# Mutating a minibinder against a Clostridium phage XkdN-like protein

The target is a phage XkdN-like protein from Clostridium, possibly a single domain of it. Its site is a largely helical surface, with hydrophobic side chains bordered by charged ones and a polar loop near the C-terminus.

Target sequence: MGKRYNIVNKIMNAKERAEIEIDEDHVFKINDSFAAAMMIKATMEDKKLDEEKKIEKVLGVAFKPDDIKYIKSLDLKLPGYVAIVNAVMAAIADVDLDEIEKKQEDNSTPSK

Starting 64-residue binder: MTEEERRREERRRRLLRAALKASSVQFDYYLAIRLTGRPPANAEEMARRYEELIEEIRELEREA

Predicted structure:
Amino acid sequence: MGKRYNIVNKIMNAKERAEIEIDEDHVFKINDSFAAAMMIKATMEDKKLDEEKKIEKVLGVAFKPDDIKYIKSLDLKLPGYVAIVNAVMAAIADVDLDEIEKKQEDNSTPSK
Amino acid sequence: MTEEERRREERRRRLLRAALKASSVQFDYYLAIRLTGRPPANAEEMARRYEELIEEIRELEREA
Repeated sequence: MGKRYNIVNKIMNAKERAEIEIDEDHVFKINDSFAAAMMIKATMEDKKLDEEKKIEKVLGVAFKPDDIKYIKSLDLKLPGYVAIVNAVMAAIADVDLDEIEKKQEDNSTPSK
Repeated sequence: MTEEERRREERRRRLLRAALKASSVQFDYYLAIRLTGRPPANAEEMARRYEELIEEIRELEREA
């Protein structure tokens, strides 16, 4: 009788999957796993990708295909896509999105 | 497309690039804190990089 190590619960107990509210009717769960974090980090560091490809890859890591179809149907301008990318990153880093966006607006250095 | 429209498109792309790079620097910083409990060893370099990106964004916005 072998001993079972419950590594799934350890991973899942860190937090529930984050949700991103696109609008009142569309709240999507995202892939906020460690693997997703590493893929997003690699995407943002990839100098061969232009900015639109980086956005596409980040969305593809975090959201299900049907959720991406909805987001694209909104025809968002650039600030909208950047806001979604920031929300994904904040959720994965376990940081309040308001604090991330405030720091960008206030033009302050990252806090300690 | 006019020359003015080309310059606006180029500025838009530069803004996107700078904004995404700034977001990436913030992501790396906070992800390191989440994973290790400490700021990354190069936190001061990252802060200088972030400030440079924010200043670039401000300059591009003033050129409008």

The binder engages mainly through helix 1, with helix 2 reaching the target's tail. Each mutant is built on the current lead, initially this starting design. All structures and outcomes are model predictions, untested by experiment.

## Mutant 1: R12W/Y30T

My read on R12W/Y30T is a large loss in predicted affinity. In the current lead, helix 1 residue Arg12 only grazes target Glu52, while Tyr30 rests against target Val95, Ile100 and Lys103. The mutant cannot be placed reliably. Threonine may be too short to cover that patch, but its effect cannot be separated from the tryptophan's. Neither is kept.

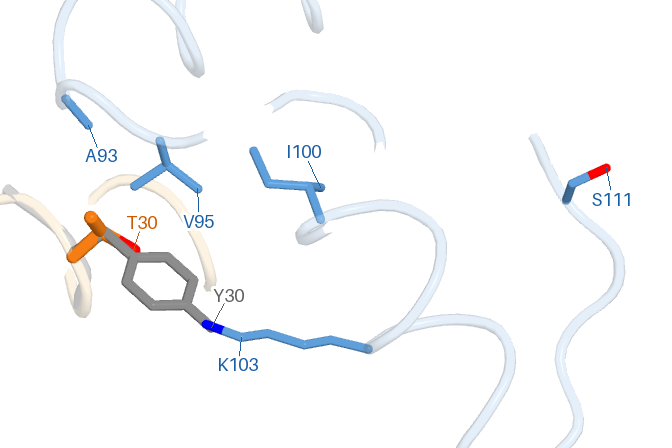
Y30T near target Val95, Ile100 and Lys103, with the old side chain gray, the new one orange and target residues blue. These views use one predicted model apiece and draw its polar contacts as dashes; the text follows the consensus of the predictions, so the two can differ.

## Mutant 2: L20V/E51R

With L20V/E51R, binding is expected to decrease relative to the current lead. Binder Leu20, on helix 1, contacts target Met44, Glu51 and Ile55, while the binder's own Glu51, on helix 2, touches target Thr109. No dependable binding geometry emerges for the mutant. Valine's shorter reach or the charge reversal could be responsible, and both are dropped.

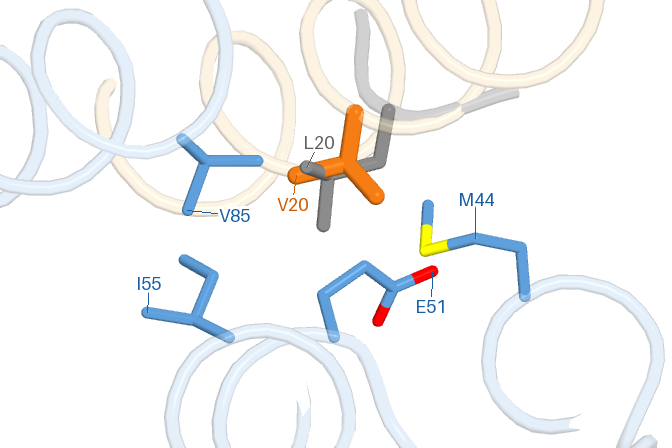
L20V beside target Met44, Glu51 and Ile55.

## Mutant 3: F27L/E51K

Engineered into the current lead, F27L/E51K is predicted to loosen binding. Binder Phe27 projects from helix 1 into a pocket formed by target Ala37, Ile40, Lys41, Met89, Ile92 and Ala93. Leucine plausibly fills it less well, though the mutant's placement is uncertain and the charge reversal on helix 2 may contribute. The starting design remains the current lead.

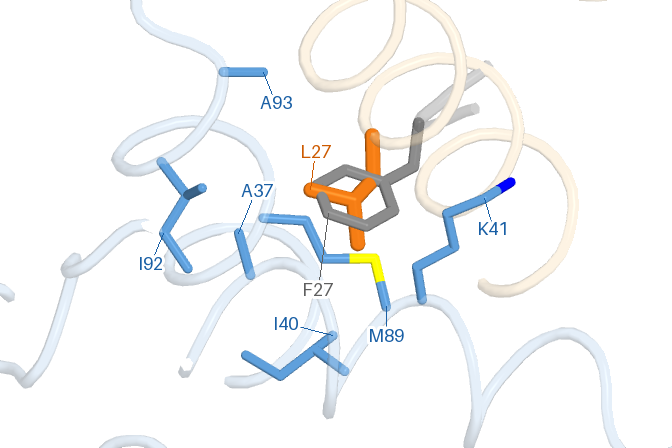
F27L among target Ile40, Lys41, Met89 and Ile92.

## Mutant 4: A19R/R34K

Carrying A19R/R34K, the modelled complex appears more stable than the current lead. On helix 1, Ala19 has no lasting contact, whereas Arg19 hydrogen-bonds through its backbone to target Gln104. Lys34 retains arginine's hydrogen bond to the target Ile92 backbone and its packing against Ala93 and Asp94.

Elsewhere, binder Ala22 meets target Gln104, and binder Gln26 and Tyr50 gain hydrogen bonds to the target backbone at Ile100 and Lys103, although Phe27 leaves target Ala37. A better hold on the C-terminal region may explain the gain, with neither mutation isolated. Both carry forward.

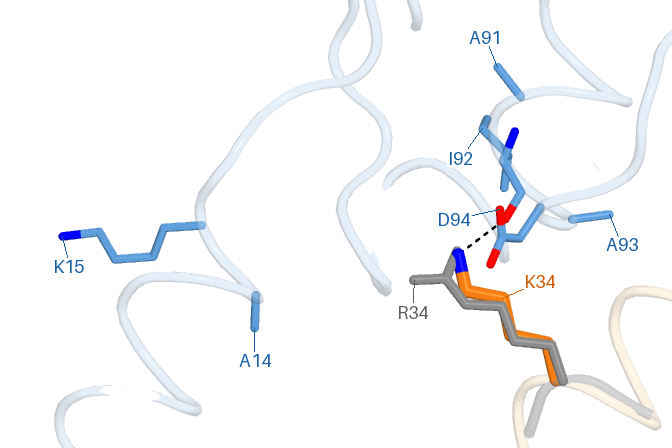
R34K beside target Ile92, Ala93 and Asp94.

## Mutant 5: A22L/K34L

For A22L/K34L, the prediction is a probable loss in affinity. Leu22, on helix 1, touches target Gln104 just as alanine does. Leu34 stays against target Ala93 and Asp94, but its side chain cannot donate a hydrogen bond to the Ile92 backbone. Binder Arg19 also loses its bond to Gln104. These polar losses may outweigh packing gained elsewhere, and the pair is dropped.

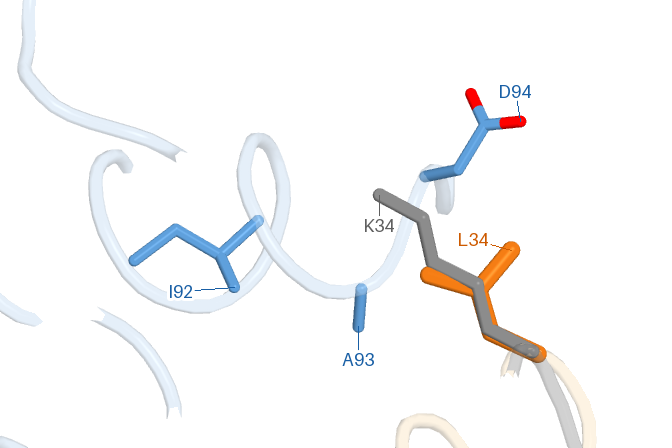
K34L beside target Ile92, Ala93 and Asp94.

## Mutant 6: K34E

With K34E, binding is expected to fall below that of the current lead. Glutamate gives up lysine's packing and its hydrogen bond to target Ile92, and brings a negative charge close to target Asp94. Binder Arg19 again loses its bond to Gln104. A backbone carbonyl beside an acid plausibly calls for a positive hydrogen-bond donor. Lys34 stays.

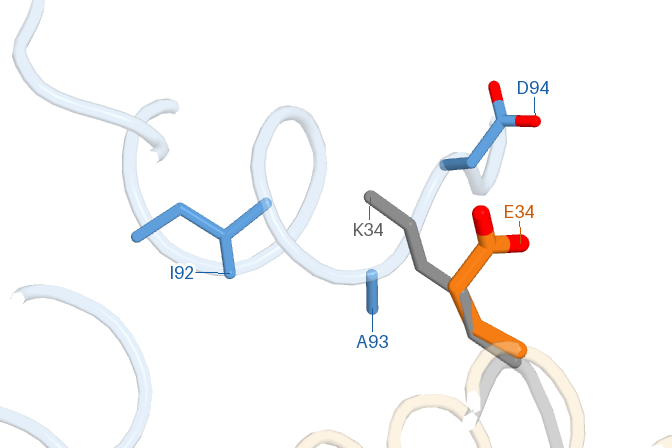
K34E near target Ile92, Ala93 and Asp94.

## Mutant 7: F27I

Introduced into the current lead, F27I is predicted to loosen binding greatly. The Phe27 ring sits among target Ile40, Lys41, Met89, Ile92 and Ala93, and with isoleucine the binder has no reliable docked position. This single mutation suggests that hydrophobicity alone is insufficient: a smaller, branched side chain probably cannot reproduce the flat ring's fit. Phe27 stays.

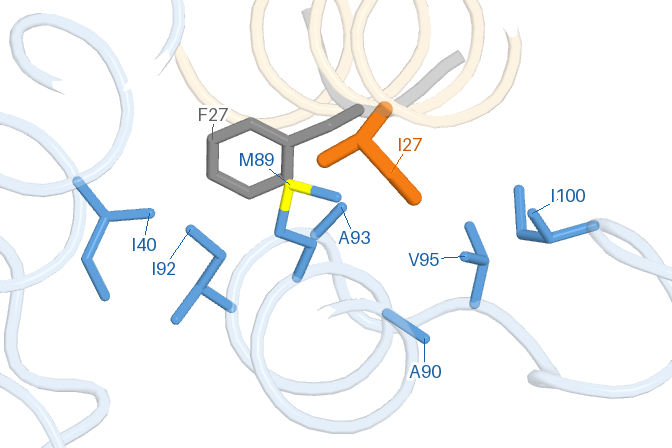
F27I among target Ile40, Met89, Ile92 and Ala93.

## Mutant 8: L15I/Y50H

Carrying L15I/Y50H, the computed complex appears far more stable than the current lead. Position 15, on helix 1, makes no persistent contact with either side chain. On helix 2, Tyr50 hydrogen-bonds to the target backbone at Lys103 and Gln104, whereas His50 lies against target Lys102.

Binder Gln26 gains a hydrogen bond to the backbone of target Glu99, and Tyr30 gains packing and a hydrogen bond with the same residue. Meanwhile, binder Arg19, Ala22 and Ser23 lose contacts with target Gln104. The smaller ring may let this target segment settle differently, although Ile15 could contribute indirectly. The double mutant becomes the current lead.

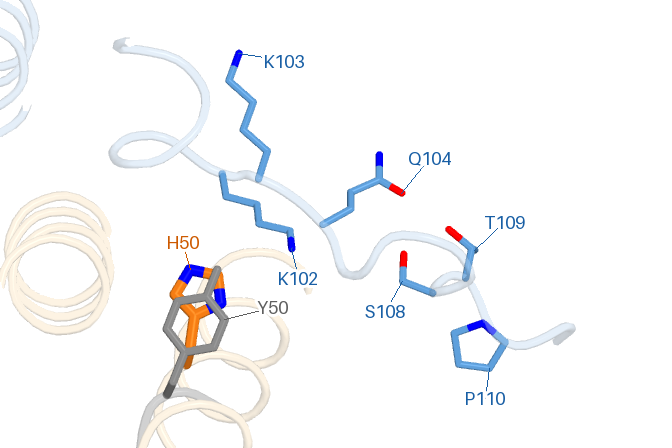
Y50H near target Lys102, Lys103 and Gln104.

## Mutant 9: S23D

I read S23D as a likely loss in predicted affinity. Ser23, on helix 1, hydrogen-bonds to target Asn86, while aspartate merely touches it. Binder Gln26 and Tyr30 also lose their contacts with target Glu99. A carboxylate may be costly to strip of water in this partly hydrophobic spot. Ser23 is retained.

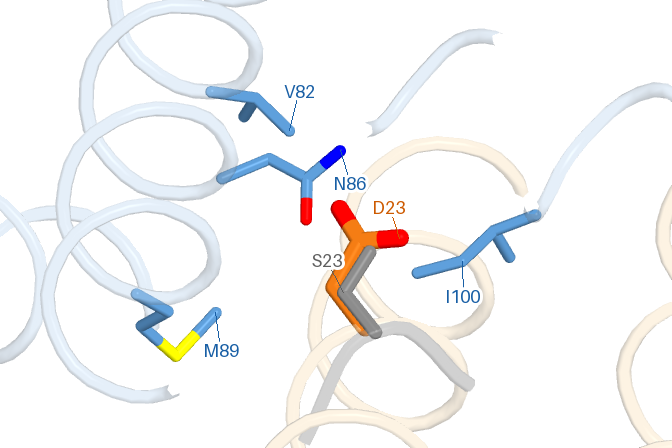
S23D near target Val82, Asn86 and Met89.

## Mutant 10: S23M

With S23M, binding is expected to stay about level with the current lead. Methionine trades serine's hydrogen bond for packing against target Val82, Val85, Asn86 and Met89. The binder shifts, with Gln26 moving from target Glu99 and Ile100 to Gln104, and Phe27 regaining target Ala37. The position evidently tolerates a larger neutral side chain, but gains and losses seem to cancel. The current lead stands.

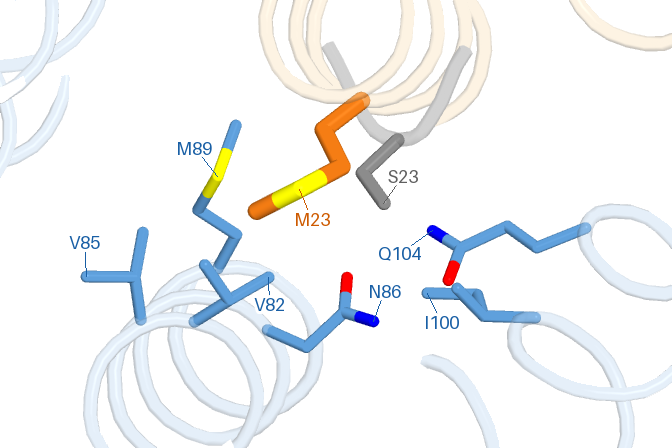
S23M among target Val82, Val85, Asn86 and Met89.

## Mutant 11: S23E/D28Y

Built into the current lead, S23E/D28Y is predicted to weaken binding sharply. Glu23 touches target Asn86 and Met89 without serine's hydrogen bond. Further along helix 1, Tyr28 removes an acid near target Glu45, packs against Lys41, Met44 and Glu45, and hydrogen-bonds to the backbone of the last two.

Those contacts look attractive, but binder Phe27 loses target Ala93, and the hydrogen bonds to target Glu99 disappear. A penalty for acid at position 23 would agree with S23D, although tyrosine may share the blame. Neither is kept.

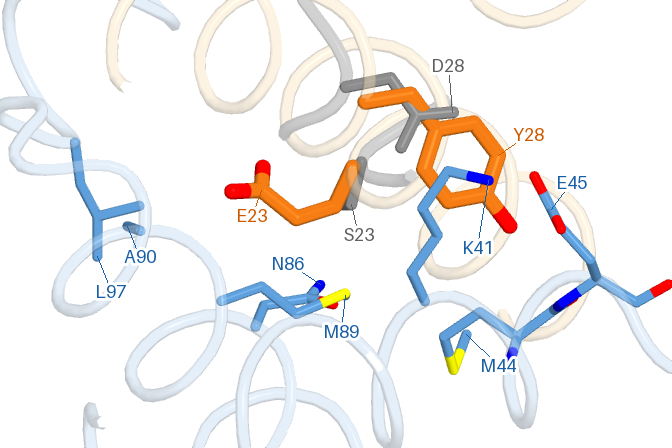
S23E/D28Y with target Lys41, Met44, Glu45, Asn86 and Met89.

## Mutant 12: H50E

Carrying H50E, the modelled complex appears about as stable as the current lead. Histidine's packing against target Lys102 gives way to a salt bridge with Lys103, and binder Arg19 and Ala22 regain target Gln104. The loop's paired lysines seem to offer comparable options for a small ring or an acid. His50 stays.

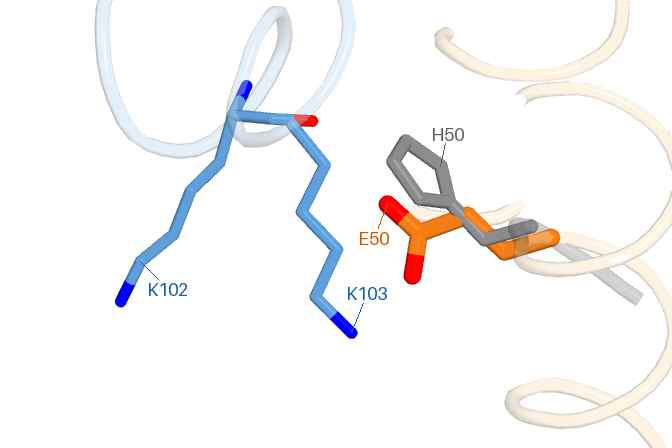
H50E beside target Lys102 and Lys103.

## Mutant 13: Q26M/F27W

My read on Q26M/F27W is a steep drop in predicted affinity. Met26 touches target Ile100 and Lys102 but lacks glutamine's hydrogen bond to the Glu99 backbone. Trp27 reaches target Ala37 and Ile100 and bonds to the Met89 backbone, yet loses Ala93, while binder Lys34 slips off target Asp94. The larger ring may crowd the pocket, or the missing Gln26 bond may matter. Both mutations are dropped.

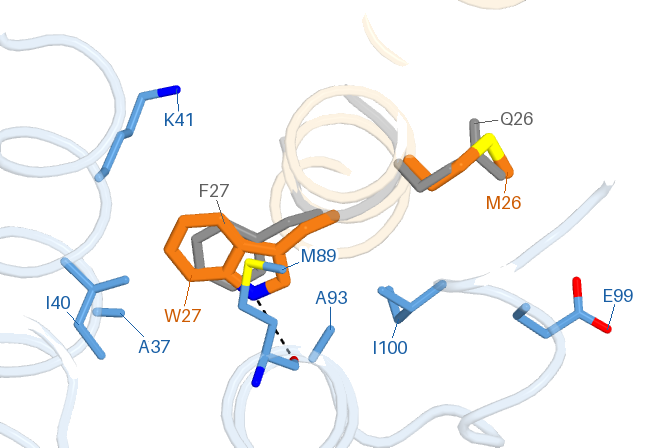
Q26M/F27W with target Ala37, Ile40, Met89, Glu99 and Ile100.

## Mutant 14: R17H/F27I

With R17H/F27I, binding is expected to decrease greatly relative to the current lead. The pair replaces helix 1 residue Arg17, which forms a salt bridge with target Glu51, and the ring that fills the hydrophobic pocket. The resulting complex is too uncertain to read. F27I alone is very damaging in mutant 7, so it may suffice here, leaving histidine's effect unknown. Neither carries forward.

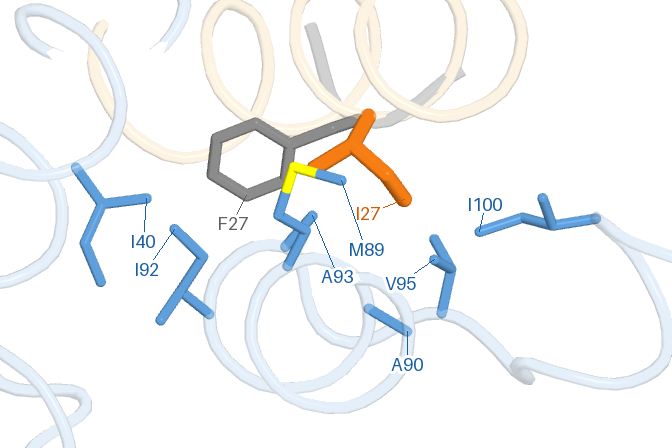
F27I with target Ile40, Met89, Ile92 and Ala93.

## Mutant 15: R13N

Engineered into the current lead, R13N is predicted to roughly preserve binding. Arg13, on helix 1, forms salt bridges with target Glu51 and Glu52, whereas asparagine only brushes target Leu78. These bridges may be worth little because water competes for them at the edge of the interface. Arg13 stays.

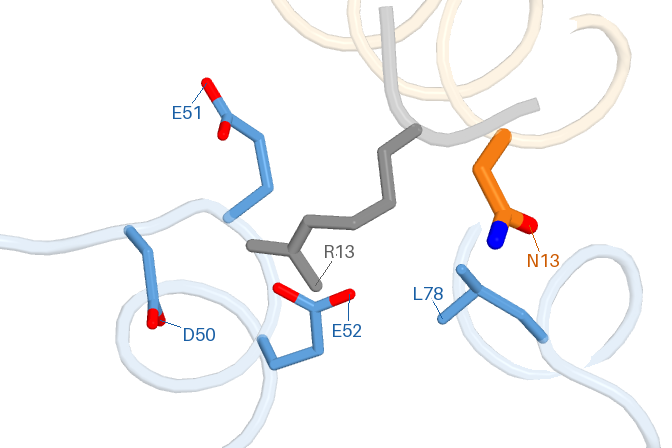
R13N near target Glu51, Glu52 and Leu78.

## Mutant 16: R17K

Carrying R17K, the computed complex appears less stable than the current lead. Lysine still lies against target Glu51 but loses the salt bridge, and renewed contacts from binder Arg19 and Ala22 to target Gln104 do not compensate. Since the charge is unchanged, arginine's reach and broad guanidinium group probably matter. Arg17 is retained.

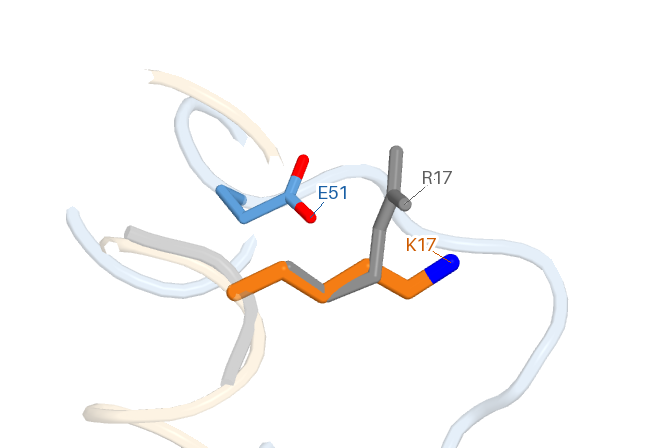
R17K beside target Glu51.

## Mutant 17: Y30H

For Y30H, the prediction is a probable gain in affinity. Histidine keeps tyrosine's packing against target Val95 and Glu99 but loses the hydrogen bond to Glu99, so local contacts do not explain the gain. Binder Arg19 and Ser23 recover hydrogen bonds to target Gln104, suggesting that the compact ring may help the binder engage Glu99 and Gln104 together. Y30H is kept.

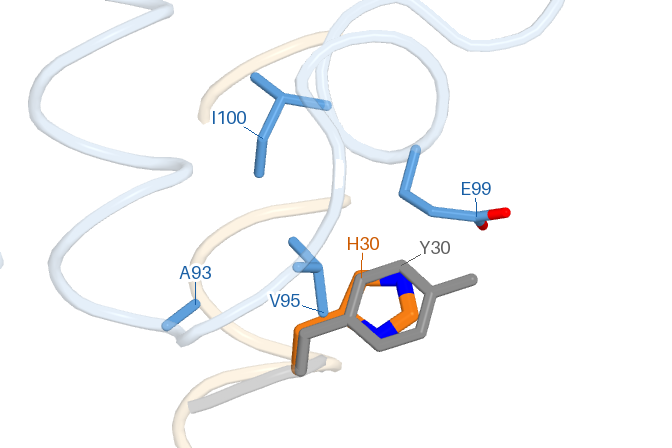
Y30H near target Val95, Glu99 and Ile100.

## The final design

The best design is mutant 17, which carries L15I/A19R/Y30H/R34K/Y50H. It is predicted to bind far better than the starting design, and its interface is modelled with confidence.

Final sequence: MTEEERRREERRRRILRARLKASSVQFDYHLAIKLTGRPPANAEEMARRHEELIEEIRELEREA

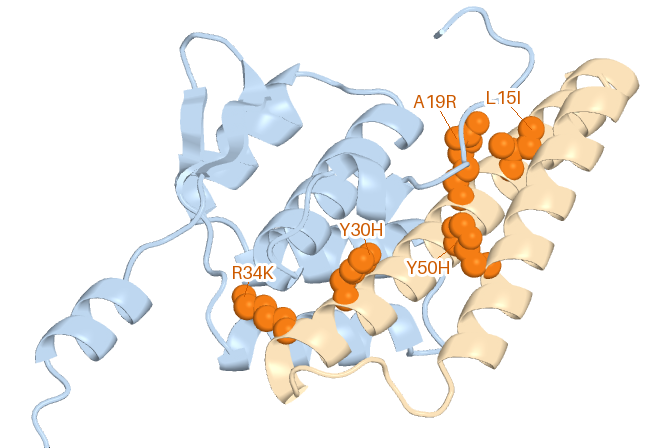
The final complex, with the target pale blue, the binder pale orange and side chains that differ from the start as orange spheres.

## What this target wants from a binder

The predictions favor a helix anchored by Phe27 in the pocket around target Ile40, Met89 and Ile92. Binder Leu16, Leu20, Leu31 and Leu35 extend the packing, though none is tested alone. On either side, the favored residues are arginine at 17, bridging to target Glu51, and a positive donor such as lysine at 34, bonding to the target Ile92 backbone.

Toward the target's C-terminal region, the predictions favor histidine at 30, accompanied by Gln26 and Arg19, whose individual contributions are unresolved. Binder position 50 accepts histidine or glutamate, position 23 serine or methionine, and position 13 arginine or asparagine.

They argue against acids at binder positions 23 and 34, lysine at 17, and replacing Phe27 with isoleucine; leucine and tryptophan there also fare poorly, though only tried in pairs. Extra contacts at a mutated residue do not ensure better predicted binding, so each needs weighing against what is lost elsewhere.